The target, a DUF3747 domain-containing protein from Limnothrix: MGAMGSWAAIPTPATPKSTTFDQQEVDQSRFIAIAQPLGTDSFKLLVLEQVSNQRLCWAESGSYPVVVDPLLVNFNFTGICGRSIDSNGFSVRVAKRDLGLQYSLRLSRRFNSVVLQGVPFGANGGPVMDIASTRGFTSGFLKLQLFPGWRFTKRSYQGRPLGHVYFTNDSFDSAVTPKDNPERSPEKPQPAVN

The starting design, an 86-residue helical minibinder: NFAKELRKILSSLKNGKNAKRLMKQAYSLLKKHLGEDAAKQIMRRLRRFTGGGDMYNFYNDSGKQPDDDKRRMLVEELLEFIDELQ

Here is the predicted structure of the unmutated complex.
Amino acid sequence: MGAMGSWAAIPTPATPKSTTFDQQEVDQSRFIAIAQPLGTDSFKLLVLEQVSNQRLCWAESGSYPVVVDPLLVNFNFTGICGRSIDSNGFSVRVAKRDLGLQYSLRLSRRFNSVVLQGVPFGANGGPVMDIASTRGFTSGFLKLQLFPGWRFTKRSYQGRPLGHVYFTNDSFDSAVTPKDNPERSPEKPQPAVN
Amino acid sequence: NFAKELRKILSSLKNGKNAKRLMKQAYSLLKKHLGEDAAKQIMRRLRRFTGGGDMYNFYNDSGKQPDDDKRRMLVEELLEFIDELQ
Repeated sequence: MGAMGSWAAIPTPATPKSTTFDQQEVDQSRFIAIAQPLGTDSFKLLVLEQVSNQRLCWAESGSYPVVVDPLLVNFNFTGICGRSIDSNGFSVRVAKRDLGLQYSLRLSRRFNSVVLQGVPFGANGGPVMDIASTRGFTSGFLKLQLFPGWRFTKRSYQGRPLGHVYFTNDSFDSAVTPKDNPERSPEKPQPAVN
Repeated sequence: NFAKELRKILSSLKNGKNAKRLMKQAYSLLKKHLGEDAAKQIMRRLRRFTGGGDMYNFYNDSGKQPDDDKRRMLVEELLEFIDELQ
């Protein structure tokens, strides 16, 4: 039983820096990240939470990709659903550090998917982080399936959960391991084929 | 030095003195050390919580508007970022 139960211990920092914000573990099935279309190859990141069971906040259908119906647009979702639509509502958190001011979240079209990446600010920023993929492409709202090592957590402040959602990885090495790269993108030249 | 100067600007901004000048100083400092893209994104986040659309009044009537707690959380996030740079 549990052939995968033998993990090497991850070194814990001697003392995590006591910070204003922490993370709270959540039921992953109560959260969804969505690639919302804005145009032909332009997308917006949307994160929903099923806060209570009074009414479904979204429905899923199909596979590869999973299409999302954002049901919450049909009712007053206050107290029932959480919705985060920009960097004030979500960010990347890696190894217990909130990287929302060092990394932006970007959706990019691939040949047959949309991928979510953490992209560092600045010219000499750190490596890109592959976070999620739709694993297929069609029109509409598409579920982003988190790559291994990534999960949702909620920001907390003095023990109280906040509405801010983290895309969370416990290890910087895990976070920067390429996951959406059957062919790693060239750093400088864009694909020349149009 | 970057972290110390940014903390001084953000703390002075909370006090309401010279807010327009301090916002300009904050942008210039952020741009110099983090680049234009990061600086613009941070300033955009700060502006979303200004009462009446004026970021310079960010601490004006703090505790009287529903967004004042969100502004305070953003300032705390920025201060945590500064502390992590050291």

The site is mostly target loops: S18 to F21, D86 to G89, R97, G100 to Q102, F121, L162 and H164. Strands contribute R83, S104 and R155. All structures and binding changes here are a computer model's predictions, not observations. The starting design, which the model cannot place reliably on the target, is the first lead.

On the matter of N60E, predicted binding improves. The binder now settles into a definite position, with loop residue E60 near target D86. Neighboring negative charges should repel, so this contact does not explain the gain. N60E is carried forward in the current lead.

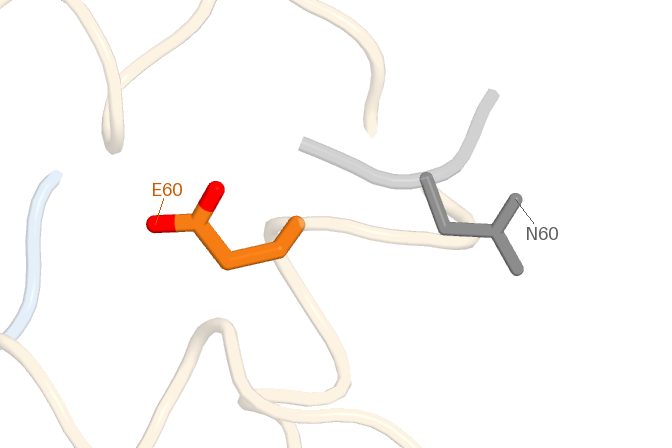
N60E, with the old binder overlaid on the new pose and no target residue near enough to draw; close-ups show old side chains in gray, new ones in orange and target residues in blue. Each close-up shows one of several predicted models, with close polar atoms joined by dashes; the text goes by what most predictions agree on, which may be fewer bonds.

After D69E, the computed affinity for the target is about the same. In helix 4, D69 has no lasting partner, while the longer glutamate forms a salt bridge with target R160. The binder repositions and E60 leaves target D86. Both changes look helpful, yet they bring no clear benefit, and D69 stays.

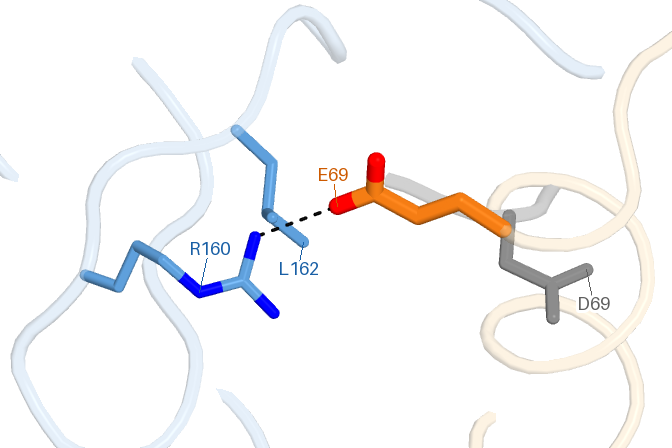
D69E with target R160 and L162.

K64R likely makes the binder a looser one than the current lead, by the model's estimate. Loop residue K64 rests against target T78, and with arginine the binder's placement becomes uncertain. The positive charge is conserved, and this one contact offers little explanation. K64 is kept.

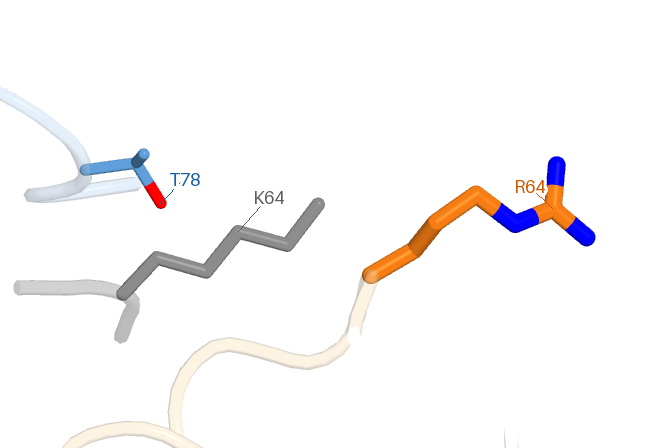
K64R near target T78, overlaid on the earlier design's pose.

In the calculation, F49R appears to compromise binding severely. F49 in helix 3 lies against target N88, and the arginine variant finds no dependable orientation. A flat aromatic ring can cover an asparagine amide in a way that a flexible, charged chain probably cannot. F49 remains.

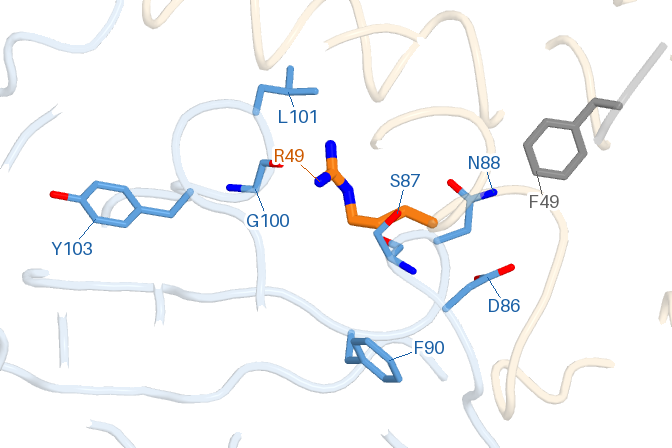
F49R overlaid on the earlier design's pose, with target D86 to N88, F90, G100, L101 and Y103.

The I42S/Y59F variant is predicted to bind the target far worse. I42 in helix 3 makes hydrophobic contact with target L101, while loop residue Y59 only grazes target F77 and R83. The variant has no clear binding position. Losing the nonpolar bulk of isoleucine is a plausible cause, but the effect cannot be separated from removing the tyrosine hydroxyl. Neither substitution is kept.

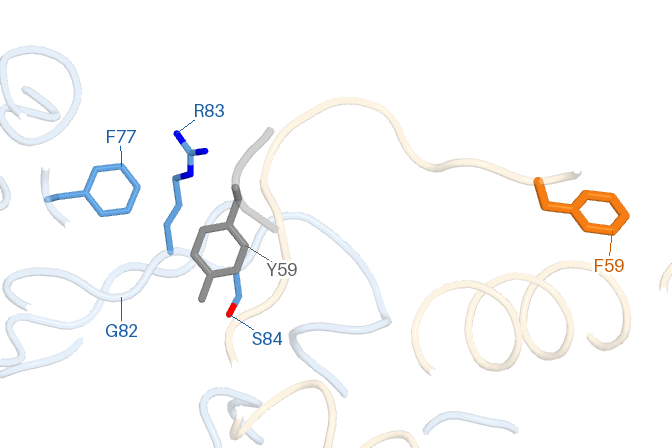
Y59F overlaid on the earlier design's pose, with target F77, G82, R83 and S84.

Looking at K70T, the computed binding verdict is strongly unfavorable. K70 in helix 4 just brushes target N88, yet with threonine the model can no longer place the binder. So light a contact hardly accounts for this. Threonine lacks lysine's reach and charge and is less suited to a helix, any of which could matter. K70 stays.

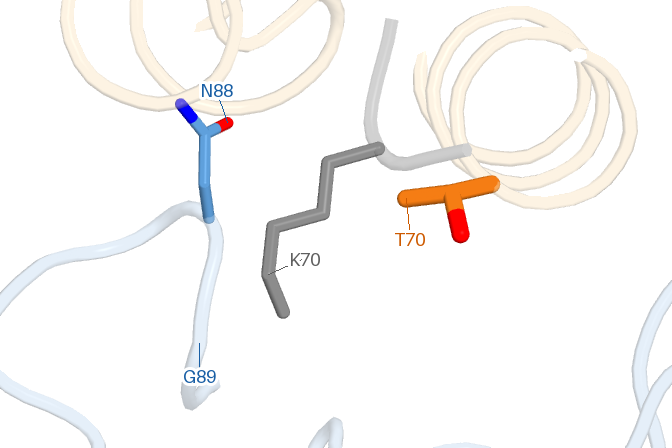
K70T overlaid on the earlier design's pose, with target N88 and G89.

On the matter of E77K/E84P, predicted binding suffers greatly. Both glutamates are in helix 4. E77 lies against target F21 and L101 and forms a salt bridge with target R155, while E84 pairs with target R97. The variant lacks a well-defined complex. Lysine would face an arginine of like charge, and proline removes an acid and may distort the helix, so either could be responsible. Both glutamates are retained.

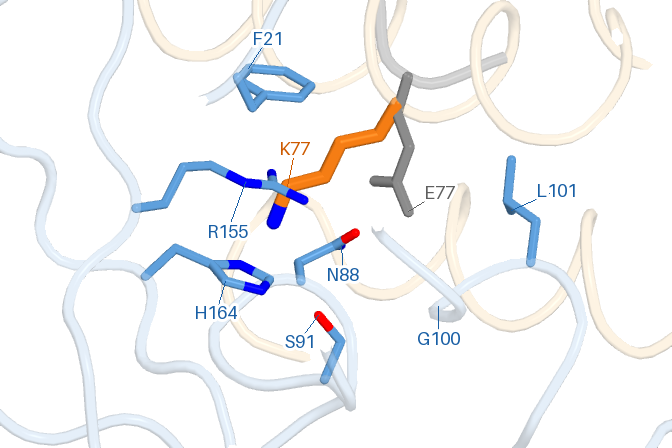
E77K overlaid on the earlier design's pose, with target F21, N88, L101, R155 and neighbors.

After L34A/R48W/F81Y, the modelled affinity is much lower. L34 in helix 2 has no regular contact with the target. R48 in helix 3 lies against target D86 and forms a salt bridge with it, and F81 in helix 4 covers target L101 and Q102. The variant's placement is unreliable. Tryptophan cannot replace the charge pairing, and alanine might weaken the binder's own fold, but no substitution is isolated. All are dropped.

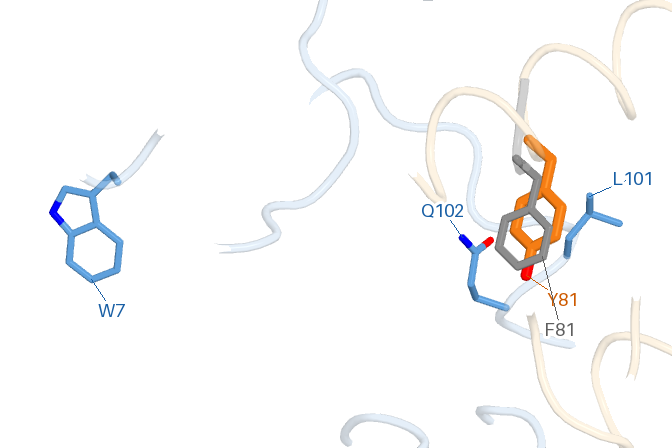
F81Y with target W7, L101 and Q102.

E84L/L85A likely makes the binder far looser than the current lead in the prediction. At the end of helix 4, leucine cannot reproduce the salt bridge from E84 to target R97, while L85 has no consistent target contact to lose. Again no definite complex emerges. Both variants that remove E84 fare badly, which suggests the acid matters, although each carries a second substitution. The lead is unchanged.

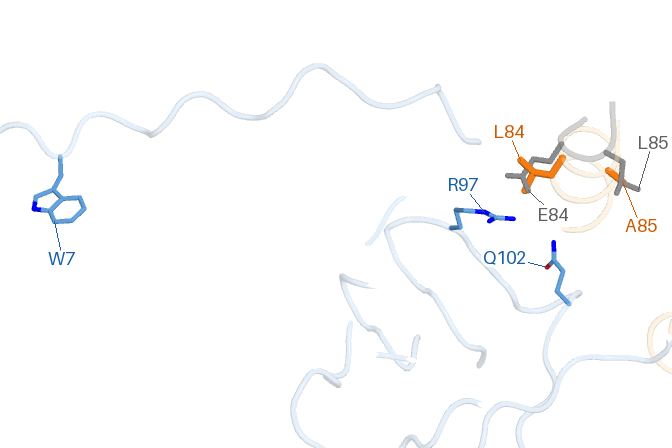
E84L/L85A with target W7, R97 and Q102.

According to the model, N57M/F58Q appears to compromise binding. In the loop between helices 3 and 4, N57 skims target D86 and F58 makes no persistent target contact. The variant's position is uncertain. These sparse contacts do not explain the decline, though exchanging polar and hydrophobic character at adjacent positions could reshape the loop. The pair is set aside.

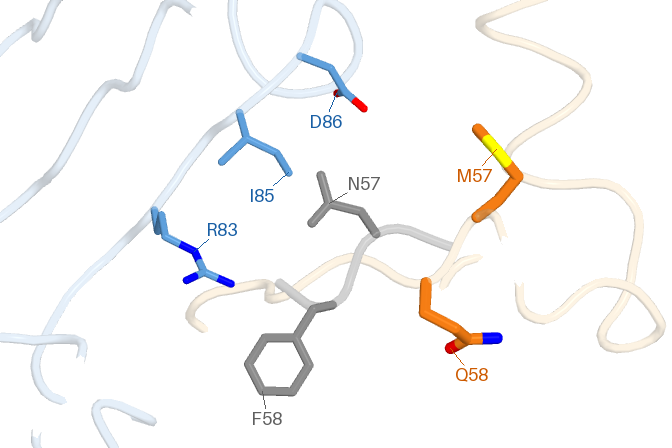
N57M/F58Q overlaid on the earlier design's pose, with target R83, I85 and D86.

The L74R variant is expected to bind the target much worse. L74 in helix 4 makes only glancing contact with target N88, and with arginine the binder has no settled position. A long, charged side chain may be hard to accommodate at this spot. L74 is kept.

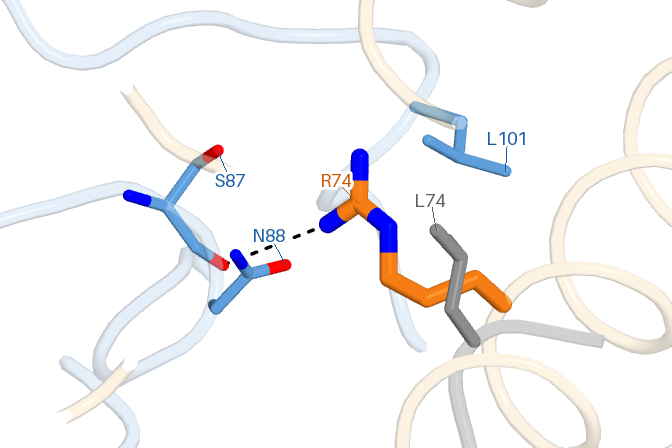
L74R with target S87, N88 and L101.

Looking at A38Q/Q41F/M73E, the predicted binding verdict is strongly favorable. In helix 3, A38 and Q41 both lie against target F121. Q38 preserves that contact and adds a hydrogen bond to the backbone of target L101, while the F41 ring spreads across target S87, L101, S104 and F121. In helix 4, M73 touches target F21, Y157 and L162. E73 gives up Y157, keeps the other two, and lies along target R155 in a salt bridge.

The binder also shifts. Its R45 meets target L101, and its K70 and E80 hydrogen-bond to the backbones of target N88 and T19, respectively. I42 leaves target L101, E77 leaves target F21, and E60 moves away from target D86. Broader aromatic contact and better-matched polar groups probably contribute, but the credit belongs to the set. All three substitutions enter the current lead.

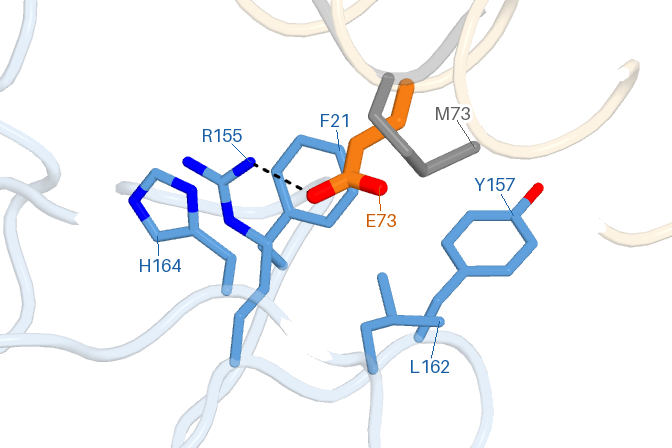
M73E with target F21, R155, Y157, L162 and H164.

On the matter of D37E/L74N/F81Y, computed binding is essentially unaffected. D37 in helix 3 only grazes target F121, whereas E37 rests on it and forms a salt bridge with target R106. N74 turns a faint contact with target N88 into a hydrogen bond, and Y81 covers target L101 and Q102 as phenylalanine does.

As the binder adjusts, I42 regains target L101 and K70 lies against target N88, but K70 also approaches the like-charged target R155. F41 loses target L101, the backbone of R45 loses its hydrogen bond to target N88, and E80 loses its bond to target T19. Gains and losses may cancel. In this setting, a compact polar residue at 74 and tyrosine at 81 seem tolerable, but the lead stands.

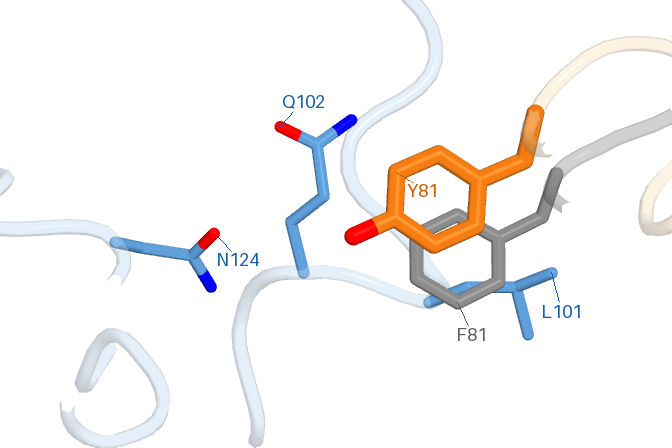
F81Y with target L101, Q102 and N124.

After R45K/I82A, the predicted affinity is higher. R45 in helix 3 touches target S87, N88 and L101. It hydrogen-bonds to the S87 backbone and, through both its side chain and its backbone, to N88. K45 keeps those bonds and the close fit against N88 and L101, and trades surface contact with S87 for a hydrogen bond to its side chain. F41 loses contact with target L101. Lysine's compact tip may suit this polar loop better. Position 82 in helix 4 stays off the target with either residue, although an indirect effect of alanine cannot be excluded. Both substitutions join the current lead.

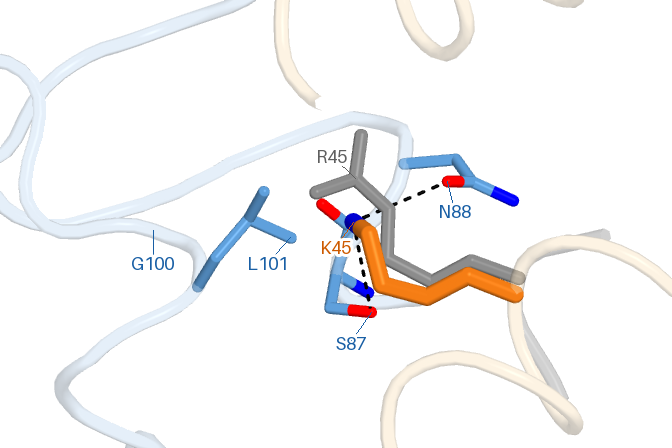
R45K with target S87, N88, G100 and L101.

D61N/K64R likely leaves the binder neither tighter nor looser than the current lead, as modelled. Loop residue D61 has no stable target partner, and N61 merely brushes target R83. The binder moves, but neither lysine nor arginine at 64 engages the target. The earlier cost of K64R therefore seems to depend on context, perhaps because K64 then touched target T78. Neither substitution is adopted.

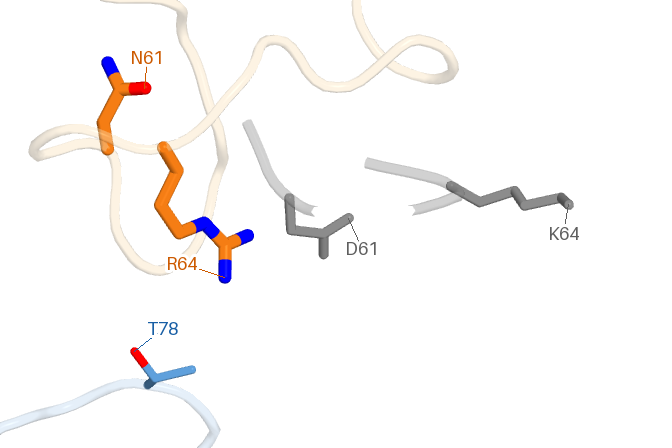
D61N/K64R with target T78, the old binder overlaid on the new pose.

In the prediction, Q38K/E77D/E80R appears to compromise binding heavily. K38 preserves the glutamine's hydrogen bond to the target L101 backbone and its contact with target F121. The shorter D77 still pairs with target R155, but loses the contact E77 makes with target L101 and sits near the like-charged target D98. E80 hydrogen-bonds to the backbone of target T20 in the current lead, whereas R80 only skims target D98. The binder's position changes too. The helix 4 losses are the more evident explanation, though no substitution is isolated. The set is discarded.

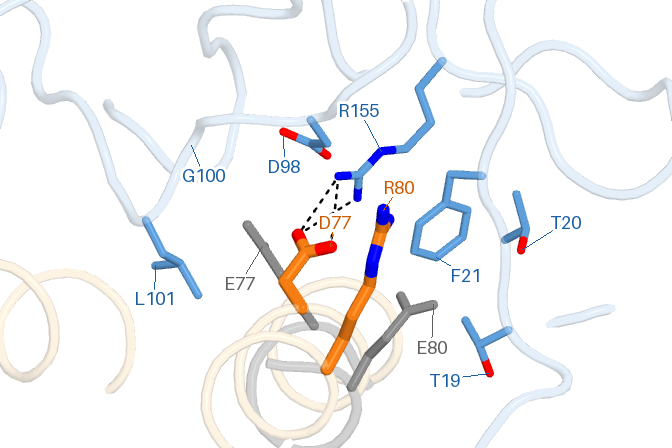
E77D/E80R with target T19 to F21, D98, G100, L101 and R155.

The best design overall is A38Q/Q41F/R45K/N60E/M73E/I82A, with a confidently modelled interface and far better predicted binding than the start: NFAKELRKILSSLKNGKNAKRLMKQAYSLLKKHLGEDQAKFIMRKLRRFTGGGDMYNFYEDSGKQPDDDKRRELVEELLEFADELQ

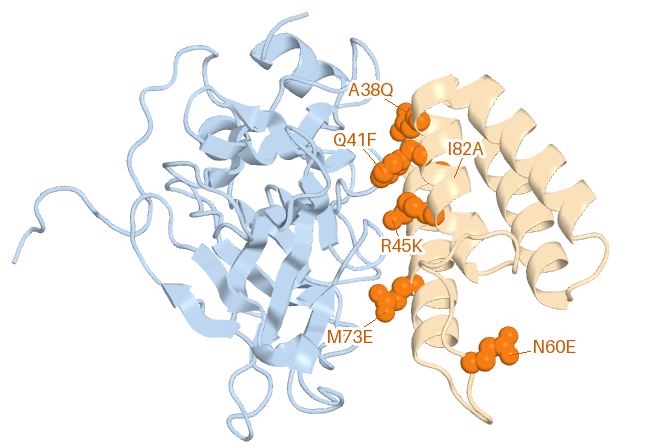
The final complex, with the target in pale blue, the binder in pale orange and side chains that differ from the start as orange spheres.

The predictions favor a binder that meets this target with helices 3 and 4. On helix 3, they favor a hydrogen-bonding side chain at 38 for the target L101 backbone and an aromatic ring at 41 against target S87, S104 and F121. The target's D86 to N88 loop is matched by lysines at 45 and 70 that donate hydrogen bonds, a positive R48 opposite D86, and the F49 ring against N88.

On helix 4, the favored pattern combines acids with nonpolar contact. Binder E73 and E77 pair with target R155 while lying against target F21 and L162, and L101, respectively, and binder E84 pairs with target R97. Binder E76 rests on target T20 and F21, E80 bonds to the T20 backbone, and L78 and F81 cover target L101.

The predictions discourage arginine at 49 or 74 and threonine at 70. With less certainty, since these come from combined substitutions, they also discourage shrinking I42, removing the charge at 48 or 84, reversing it at 77 or 80, and shortening E77. An added salt bridge or hydrogen bond does not by itself ensure better predicted binding, so each is best judged alongside what the rest of the interface loses.